Target, an RWD domain-containing protein from Entamoeba (possibly a single domain of it): MSVKKPRFAVLLEDCENGQHGNLTFVSYFLQNEDDTSLSNWNGEFLFKDGSSLSFTVKCPEQYPAEVPEVTFKKVPRCTSKIQFNRNTISPVCQICKDWLNIDYNKRNLDALFTLIHDNLK

Starting binder, a nanobody of 118 residues: QVQLVESGGGLVQAGGSLRLSCVVSGSTSGVLVVGWYRQAPGKQRELVAAIYSDDRIDYVDSVKGRFTISKDNAKKTVYLQMNSLKPEDTADYFCNLLIRGSNNHFVWGQGTQVTVSS

This is the structural model for those sequences.
């Protein structure tokens, strides 16, 4: 049985993953490069037609036991698996439940953005 | 350009102590986080301890109370004092810098081997 990664270890992994650019469809990085909390992020989804969609992320104190808060500059077209409260993904939508069903030690921002991306139109 | 050199590894009996050093060459003004990681044979690399630019410190539970991370800014050196060593602490130990910038990036050292005999 694997020991659960602490929050700070997951956030440092998120910094490394964002830096390496493992996902070709999304770019993300710390909102404030001096913020040692590592909890507040900017990002954008990159589409094949050359357009992009900007968002922010706030990782809660219980991350990754709780889903990050993702807020879009403009609400995108998406499947019914994503629901919004204003510009923010509702934490009770299906993609958030799917992310919480991922093995605890594999929950990270790459996994969340993959789920979101798969449901954008 | 920033480079890291770890030292201080070696063979020690269980219950013993070692102090690892990570010497940074180049500018340290951009450093956001310094971390110590370890990788045991056949296992994935894992974070052990982190010290942040605001002097906060985090430890993983398995080393809390036994390991102490510290820094000496004048010497551009970060230390990992390892006490009450156990055979399960046997690993290659790496220091790592998270450098702030438009796209933050990590700088890794070459590592230093710690072997704890029973």

The site has a helical part and a loop part. On the helical side, binder Val33, Leu47 and Asp58 cover target Phe8, Ala9 and Leu12, while binder Leu98, His105 and Phe106 between them reach target Leu12, Cys15, Glu16 and Gln19. The acidic target loop presents Glu33, Asp34 and Thr36 to the nanobody's binding loops, CDR1, CDR2 and CDR3. Numbering is sequential along each chain and follows no antibody scheme. All structures and outcomes here are model predictions, so experiments might show something different.

## Round 1

D54T/R56Q/N103L/H105S ranks far worse than the starting design. In the binder's CDR2, Asp54 hydrogen-bonds to target Thr36, and Arg56 to that residue's backbone. Thr54 only rests against Thr36, and Gln56 has no lasting contact. In CDR3, Ser105 loses the backbone hydrogen bond from His105 to target Gln19, and Leu103 gives up a faint contact there. The lost hydrogen bonds are a likely cause, though no single mutation can be blamed.

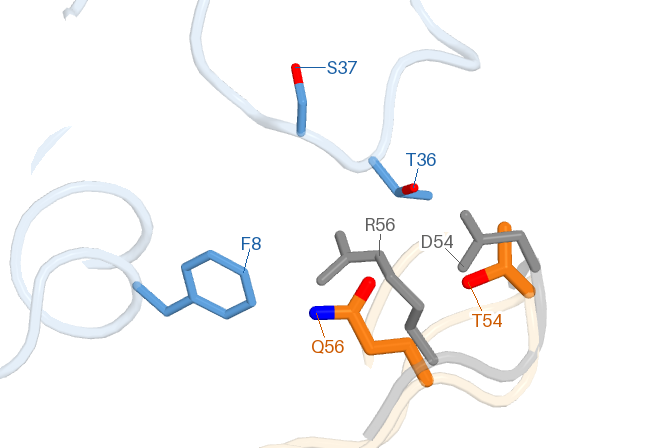
D54T/R56Q near target Phe8, Thr36 and Ser37, with old side chains in gray, new ones in orange and target residues in blue. Here and below, any dashes link polar atoms that lie close in one sampled model; the text follows the consensus of the predictions, so the two can differ.

## Round 2

S53Q/R56W/D58L/F106Y gives a large predicted loss. The binder adopts a different pose, in which its Gln53, Trp56, Leu58 and Tyr106 meet target Thr24, Lys48, Asp49 and Glu44, respectively. These positions originally face Thr36 and the helical patch. Replacing charged CDR2 residues with hydrophobic ones may favor another surface, but the move obscures each mutation's effect.

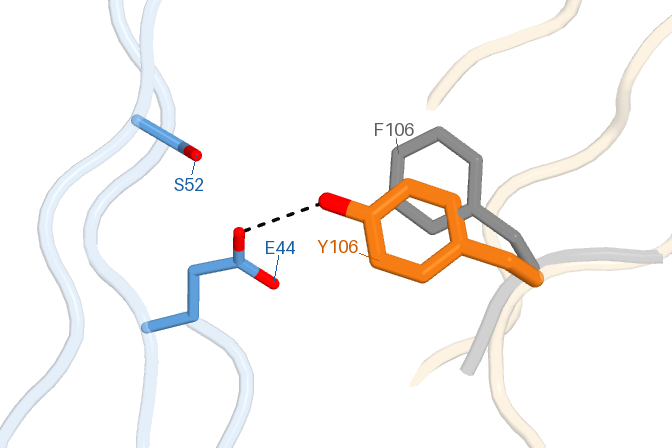
F106Y beside target Glu44 and Ser52, with the old binder laid onto the new pose.

## Round 3

S53M/H105N is expected to hurt. Binder Met53 lies against target Thr36, which serine only grazes, but Asn105 loses the backbone hydrogen bond to target Gln19. Elsewhere, binder Trp108 gains a hydrogen bond to target Glu16, and binder Arg100 stops packing against target Asp34. The new contacts apparently fail to repay the losses.

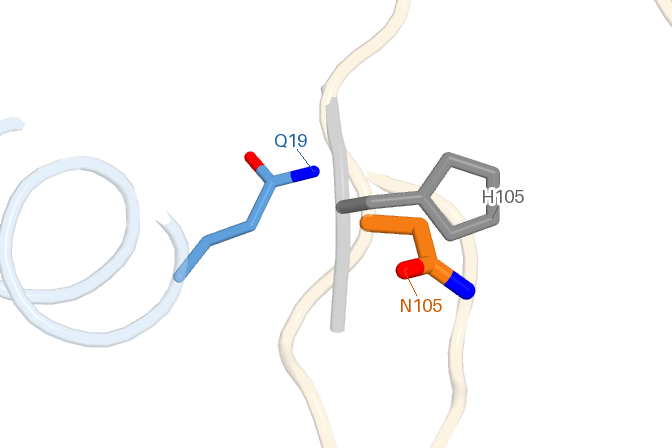
H105N beside target Gln19.

## Round 4

With V33R/D54G/D58E/Y59A, the design ranks far worse. No reliable pose emerges, so we can reason only from the old contacts. Binder Val33 sits against target Leu12, a poor neighbor for a charged arginine, and glycine at binder position 54 removes the side chain that bonds to target Thr36. The other mutations alter the surroundings of target Phe8 and may also contribute.

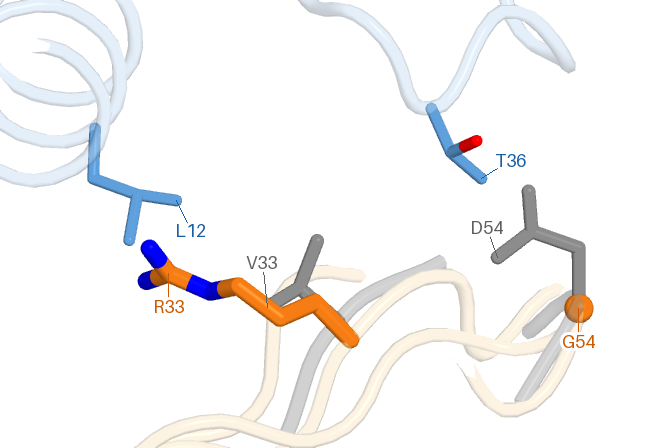
V33R/D54G near target Leu12 and Thr36, with the variant laid onto the earlier design's pose.

## Round 5

For L32K/R56Y/G101I/S102T, the prediction is a large loss. The binder can no longer be placed with confidence. Originally its Leu32 lies against target Asp34 and Thr36, its Arg56 bonds to Thr36, and its Gly101 backbone bonds to target Glu33, while its Ser102 is peripheral. A branched isoleucine may prevent a turn that glycine allows, one of several possible disruptions along the target loop.

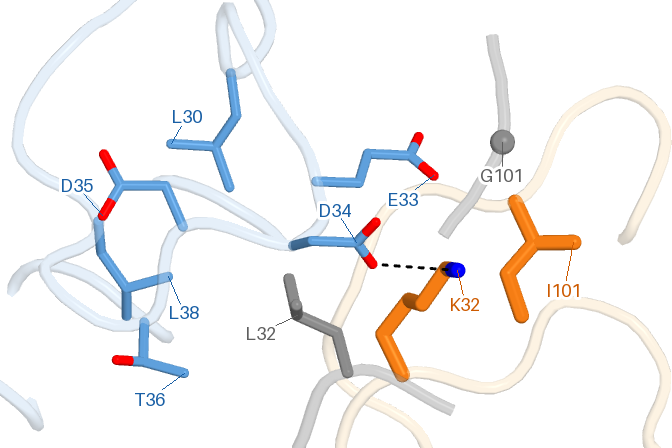
L32K/G101I with target Leu30, Glu33, Asp34, Asp35, Thr36 and Leu38.

## Round 6

L32D/Y52F is expected to hurt badly. Binder Leu32 and Tyr52 both start out against target Thr36, and the variant's pose is uncertain. Aspartate at position 32 would put a negative charge beside target Asp34, so repulsion is plausible, although this pair does not separate the two mutations.

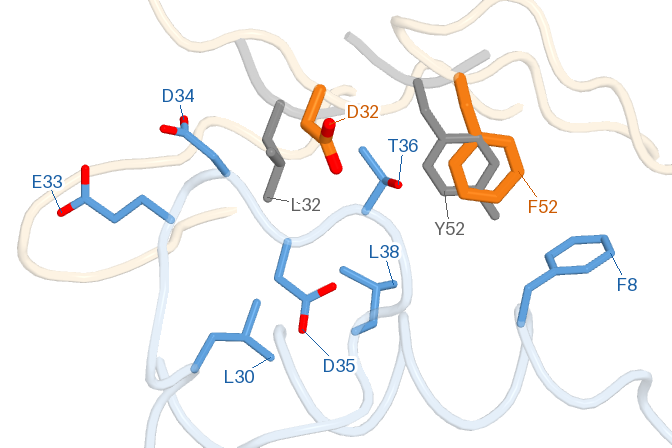
L32D/Y52F with target Phe8 and loop residues including Asp34 and Thr36.

## Round 7

F106V alone ranks far worse. The ring of binder Phe106 spans target Leu12, Cys15 and Glu16, whereas valine reaches only Glu16 among these. The backbone hydrogen bond to target Gln19 survives, and binder Trp108 gains packing and a hydrogen bond with Glu16. The loss therefore seems to come from uncovering helical surface that needs a large side chain.

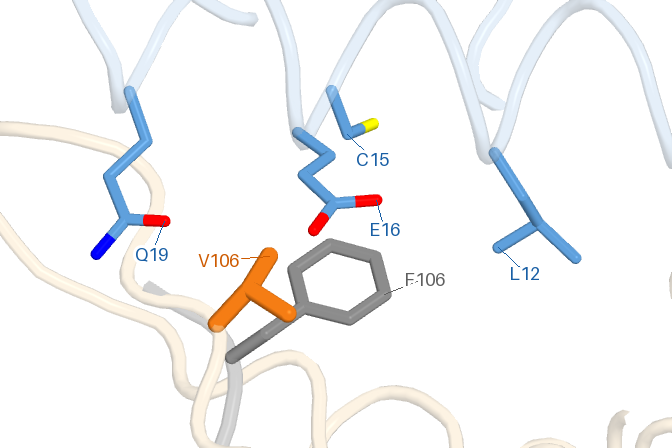
F106V against target Leu12, Cys15, Glu16 and Gln19.

## Round 8

Y52N/R100L/G101A/N104R brings a large predicted loss. There is no trustworthy pose to inspect, but leucine cannot keep the salt bridge from binder Arg100 to target Asp34. The binder also loses the Tyr52 ring beside target Thr36 and the flexible Gly101 beside target Glu33, and gains bulk at the lightly engaged position 104. Any of these could matter.

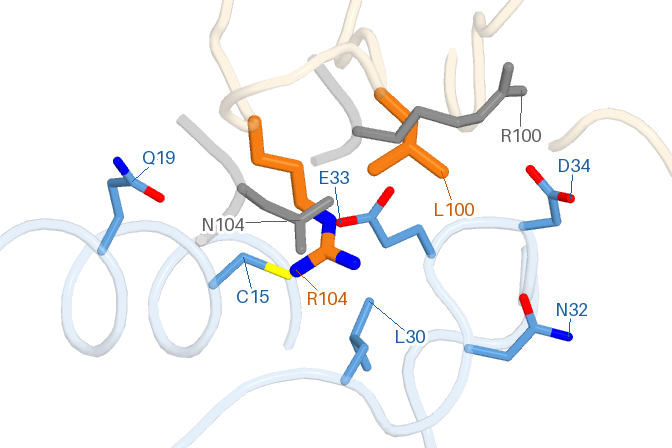
N104R/R100L with target Cys15, Gln19, Leu30, Asn32, Glu33 and Asp34.

## Round 9

T28L ranks better and becomes the best design so far. Neither threonine nor leucine at this CDR1 position makes a lasting target contact. Binder Arg100 even loses its packing against target Asp34, and binder Phe106 its packing against target Leu12. The contacts do not explain the gain. Leu28 is carried forward.

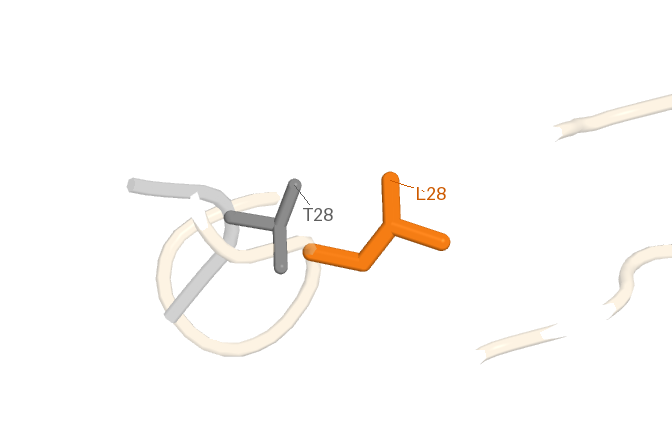
T28L, with no target residue close enough to be drawn.

## Round 10

Added to the T28L design, Y52F/H105Y is a predicted loss. Binder Phe52 keeps the contact with target Thr36 and adds target Leu38. Binder Tyr105 settles against target Gln19, which His105 now only brushes. Binder Val60 and Asn104 also gain contacts, with target Pro6 and Glu33 respectively. More contact does not guarantee a better ranking, and the cause here is unclear.

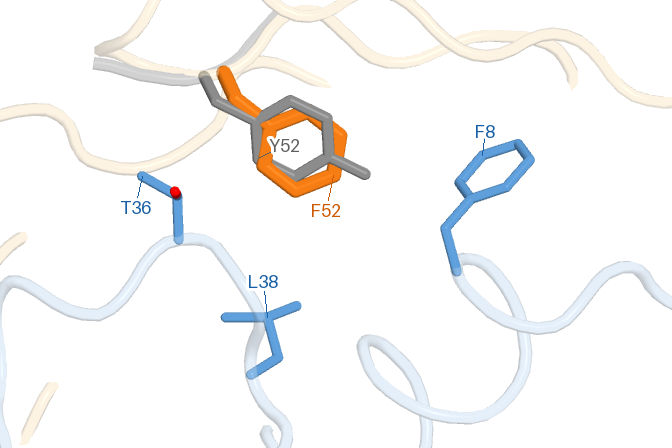
Y52F among target Phe8, Thr36 and Leu38.

## Round 11

S102R leaves the ranking about unchanged. Binder Ser102 has no steady partner, while arginine reaches target Phe29. The contact may be worth little more than the cost of ordering a long, flexible side chain. The T28L design remains the best so far.

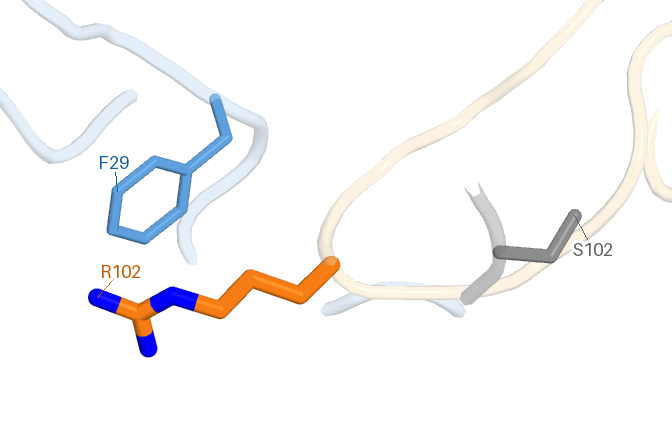
S102R beside target Phe29, with the old binder laid onto the new pose.

## Round 12

S53Q/D54N/D58S/S102G ranks far worse. The pose becomes unreliable. Binder Ser53 and Ser102 have little contact to lose, but binder Asp54 bonds to target Thr36 and binder Asp58 lies against target Phe8. Replacing the aspartates is thus a reasonable suspect, consistent with rounds 1, 2 and 4.

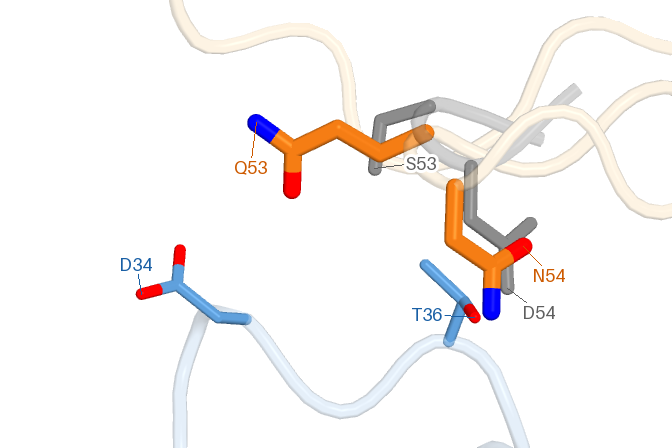
D54N/S53Q near target Asp34 and Thr36.

## Round 13

Y52F/S102R/N103P/H105Y is expected to help, and all four mutations join Leu28 in the best design so far. Binder Phe52 again adds target Leu38. Binder Pro103 rests against target Phe29, whereas Asn103 only skims target Gln19. Binder Arg102 and Tyr105 lightly touch target Glu33 and Gln19, respectively. Elsewhere, the binder's Asn104 gains a hydrogen bond to the Glu33 backbone, its Leu32 reaches target Asp35, and its Val60 meets target Pro6.

Compare rounds 10 and 11, where three of these mutations bring no gain. Proline restricts the backbone and may set CDR3 in a shape that suits the target. It is never tested alone, however, so the credit belongs to the combination.

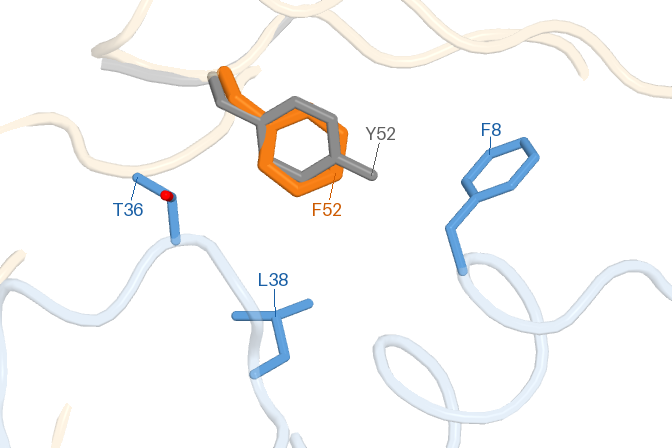
Y52F with target Phe8, Thr36 and Leu38.

## Round 14

Y59F/I99M yields a predicted gain, and both mutations are kept. Binder Phe59, lacking the tyrosine hydroxyl, still only grazes target Phe8 and now also target Pro6. Binder position 99 has no stable target contact before or after. The benefit may be indirect, since binder Phe52 now packs against Phe8 and binder Arg102 forms a salt bridge with target Glu33.

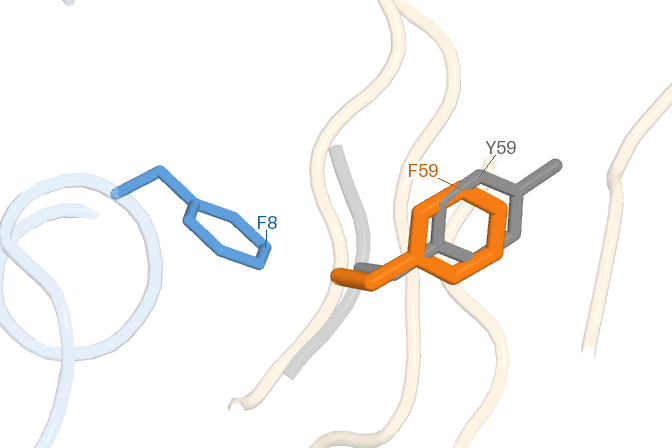
Y59F near target Phe8.

## Round 15

Against the round 14 design, R56K/F59I/R100G/R102Y ranks far worse. Each replaced binder arginine takes a polar interaction with it: Arg56 its hydrogen bond to the target Thr36 backbone, and Arg100 and Arg102 their salt bridges to target Asp34 and Glu33. Binder Tyr102 meets target Phe29 as binder Pro103 leaves it. Binder Ile59 stays marginal at target Phe8, which binder Phe52 no longer covers. Poorer pairing with the acidic loop is a likely explanation.

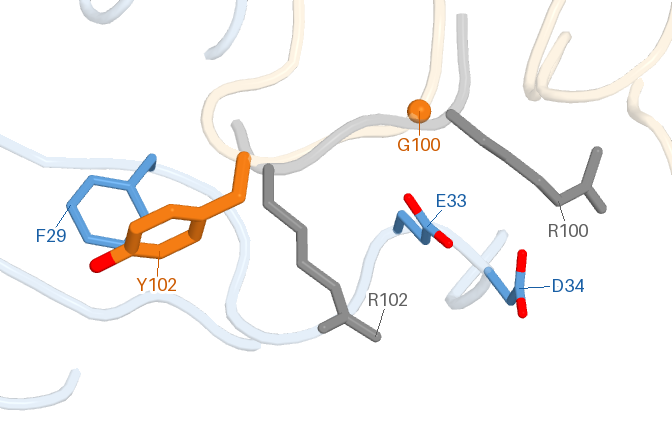
R102Y/R100G with target Phe29, Glu33 and Asp34.

## Round 16

R56N/R100Y/N104F/Y105S is expected to hurt greatly. Binder Asn56 and Ser105 fall out of contact. Binder Tyr100 still touches target Glu33 but has no charge to pair with target Asp34. Binder Phe104 trades the hydrogen bond to the Glu33 backbone for packing against target Leu30, and binder Gly101 also loses its bond to Glu33. Aromatic packing seems a poor substitute for this polar network.

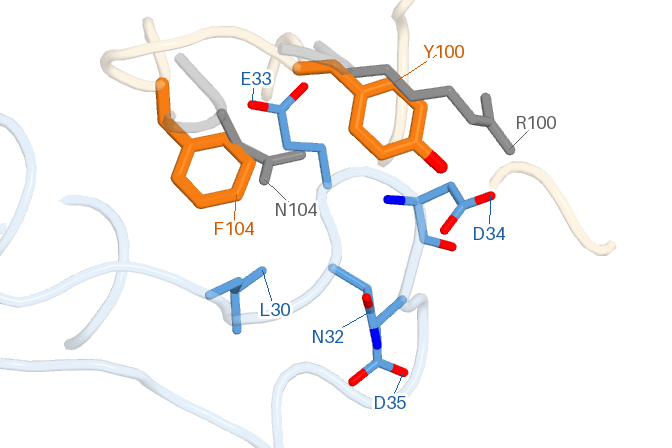
N104F/R100Y with target Leu30, Asn32, Glu33, Asp34 and Asp35.

## Round 17

Y105L/F106V ranks worse. Binder Leu105 engages target Gln19 more closely than tyrosine does, but binder Val106 loses the ring's packing against target Cys15 and Gln19, while keeping the backbone hydrogen bond. Binder Phe52, Arg102 and Pro103 also lose interactions with target Phe8, Glu33 and Phe29, respectively. Round 7 suggests that the smaller residue at 106 is the main cause.

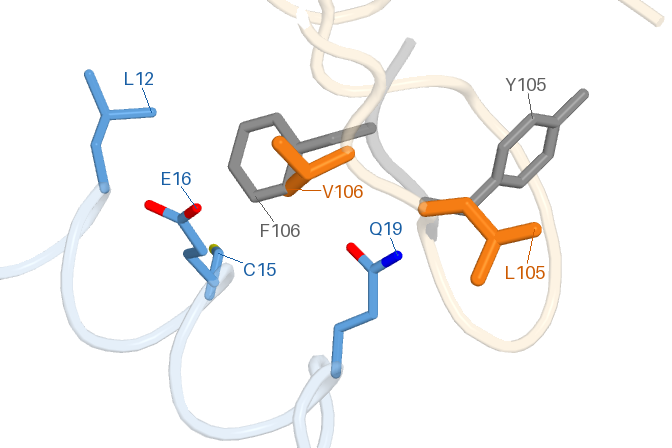
F106V/Y105L against target Leu12, Cys15, Glu16 and Gln19.

## What this target wants

The best design overall comes from round 14 and carries T28L/Y52F/Y59F/I99M/S102R/N103P/H105Y. It ranks far better than the start, and its interface is predicted with confidence.

Final sequence: QVQLVESGGGLVQAGGSLRLSCVVSGSLSGVLVVGWYRQAPGKQRELVAAIFSDDRIDFVDSVKGRFTISKDNAKKTVYLQMNSLKPEDTADYFCNLLMRGRPNYFVWGQGTQVTVSS

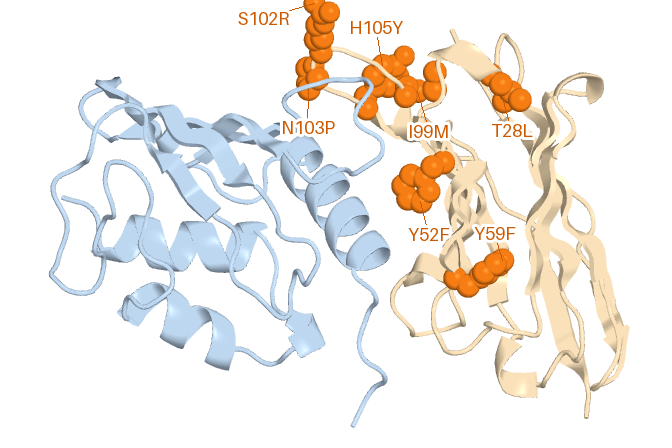
The whole final complex, with the target in pale blue, the binder in pale orange and side chains that differ from the start as orange spheres.

On the helical side, the predictions favor mostly hydrophobic cover: binder Val33, Leu47, Ala50, Phe52, Leu98 and Phe106 over target Phe8, Ala9, Leu12 and Cys15, with a salt bridge from binder Arg45 to target Glu16. The large ring at 106 has the most direct support, because its replacement is tested alone.

At the acidic loop, they favor positive charge and hydrogen bonds. Binder Arg100 and Arg102 pair with target Asp34 and Glu33, binder Gly101 and Asn104 bond to Glu33, and binder Asp54 and Arg56 hold target Thr36. Nonpolar binder residues flank this network, with Leu32 along the loop and Pro103 against target Phe29. Most of this evidence comes from combined mutations, so individual contributions remain inferences. Binder Leu28 is also favored, despite lying outside the interface.

The predictions argue against shrinking binder Phe106 to valine. They also disfavor every tested combination that puts a charge at binder position 32 or 33, or that replaces binder Asp54, Arg56, Asp58, Arg100 or Gly101.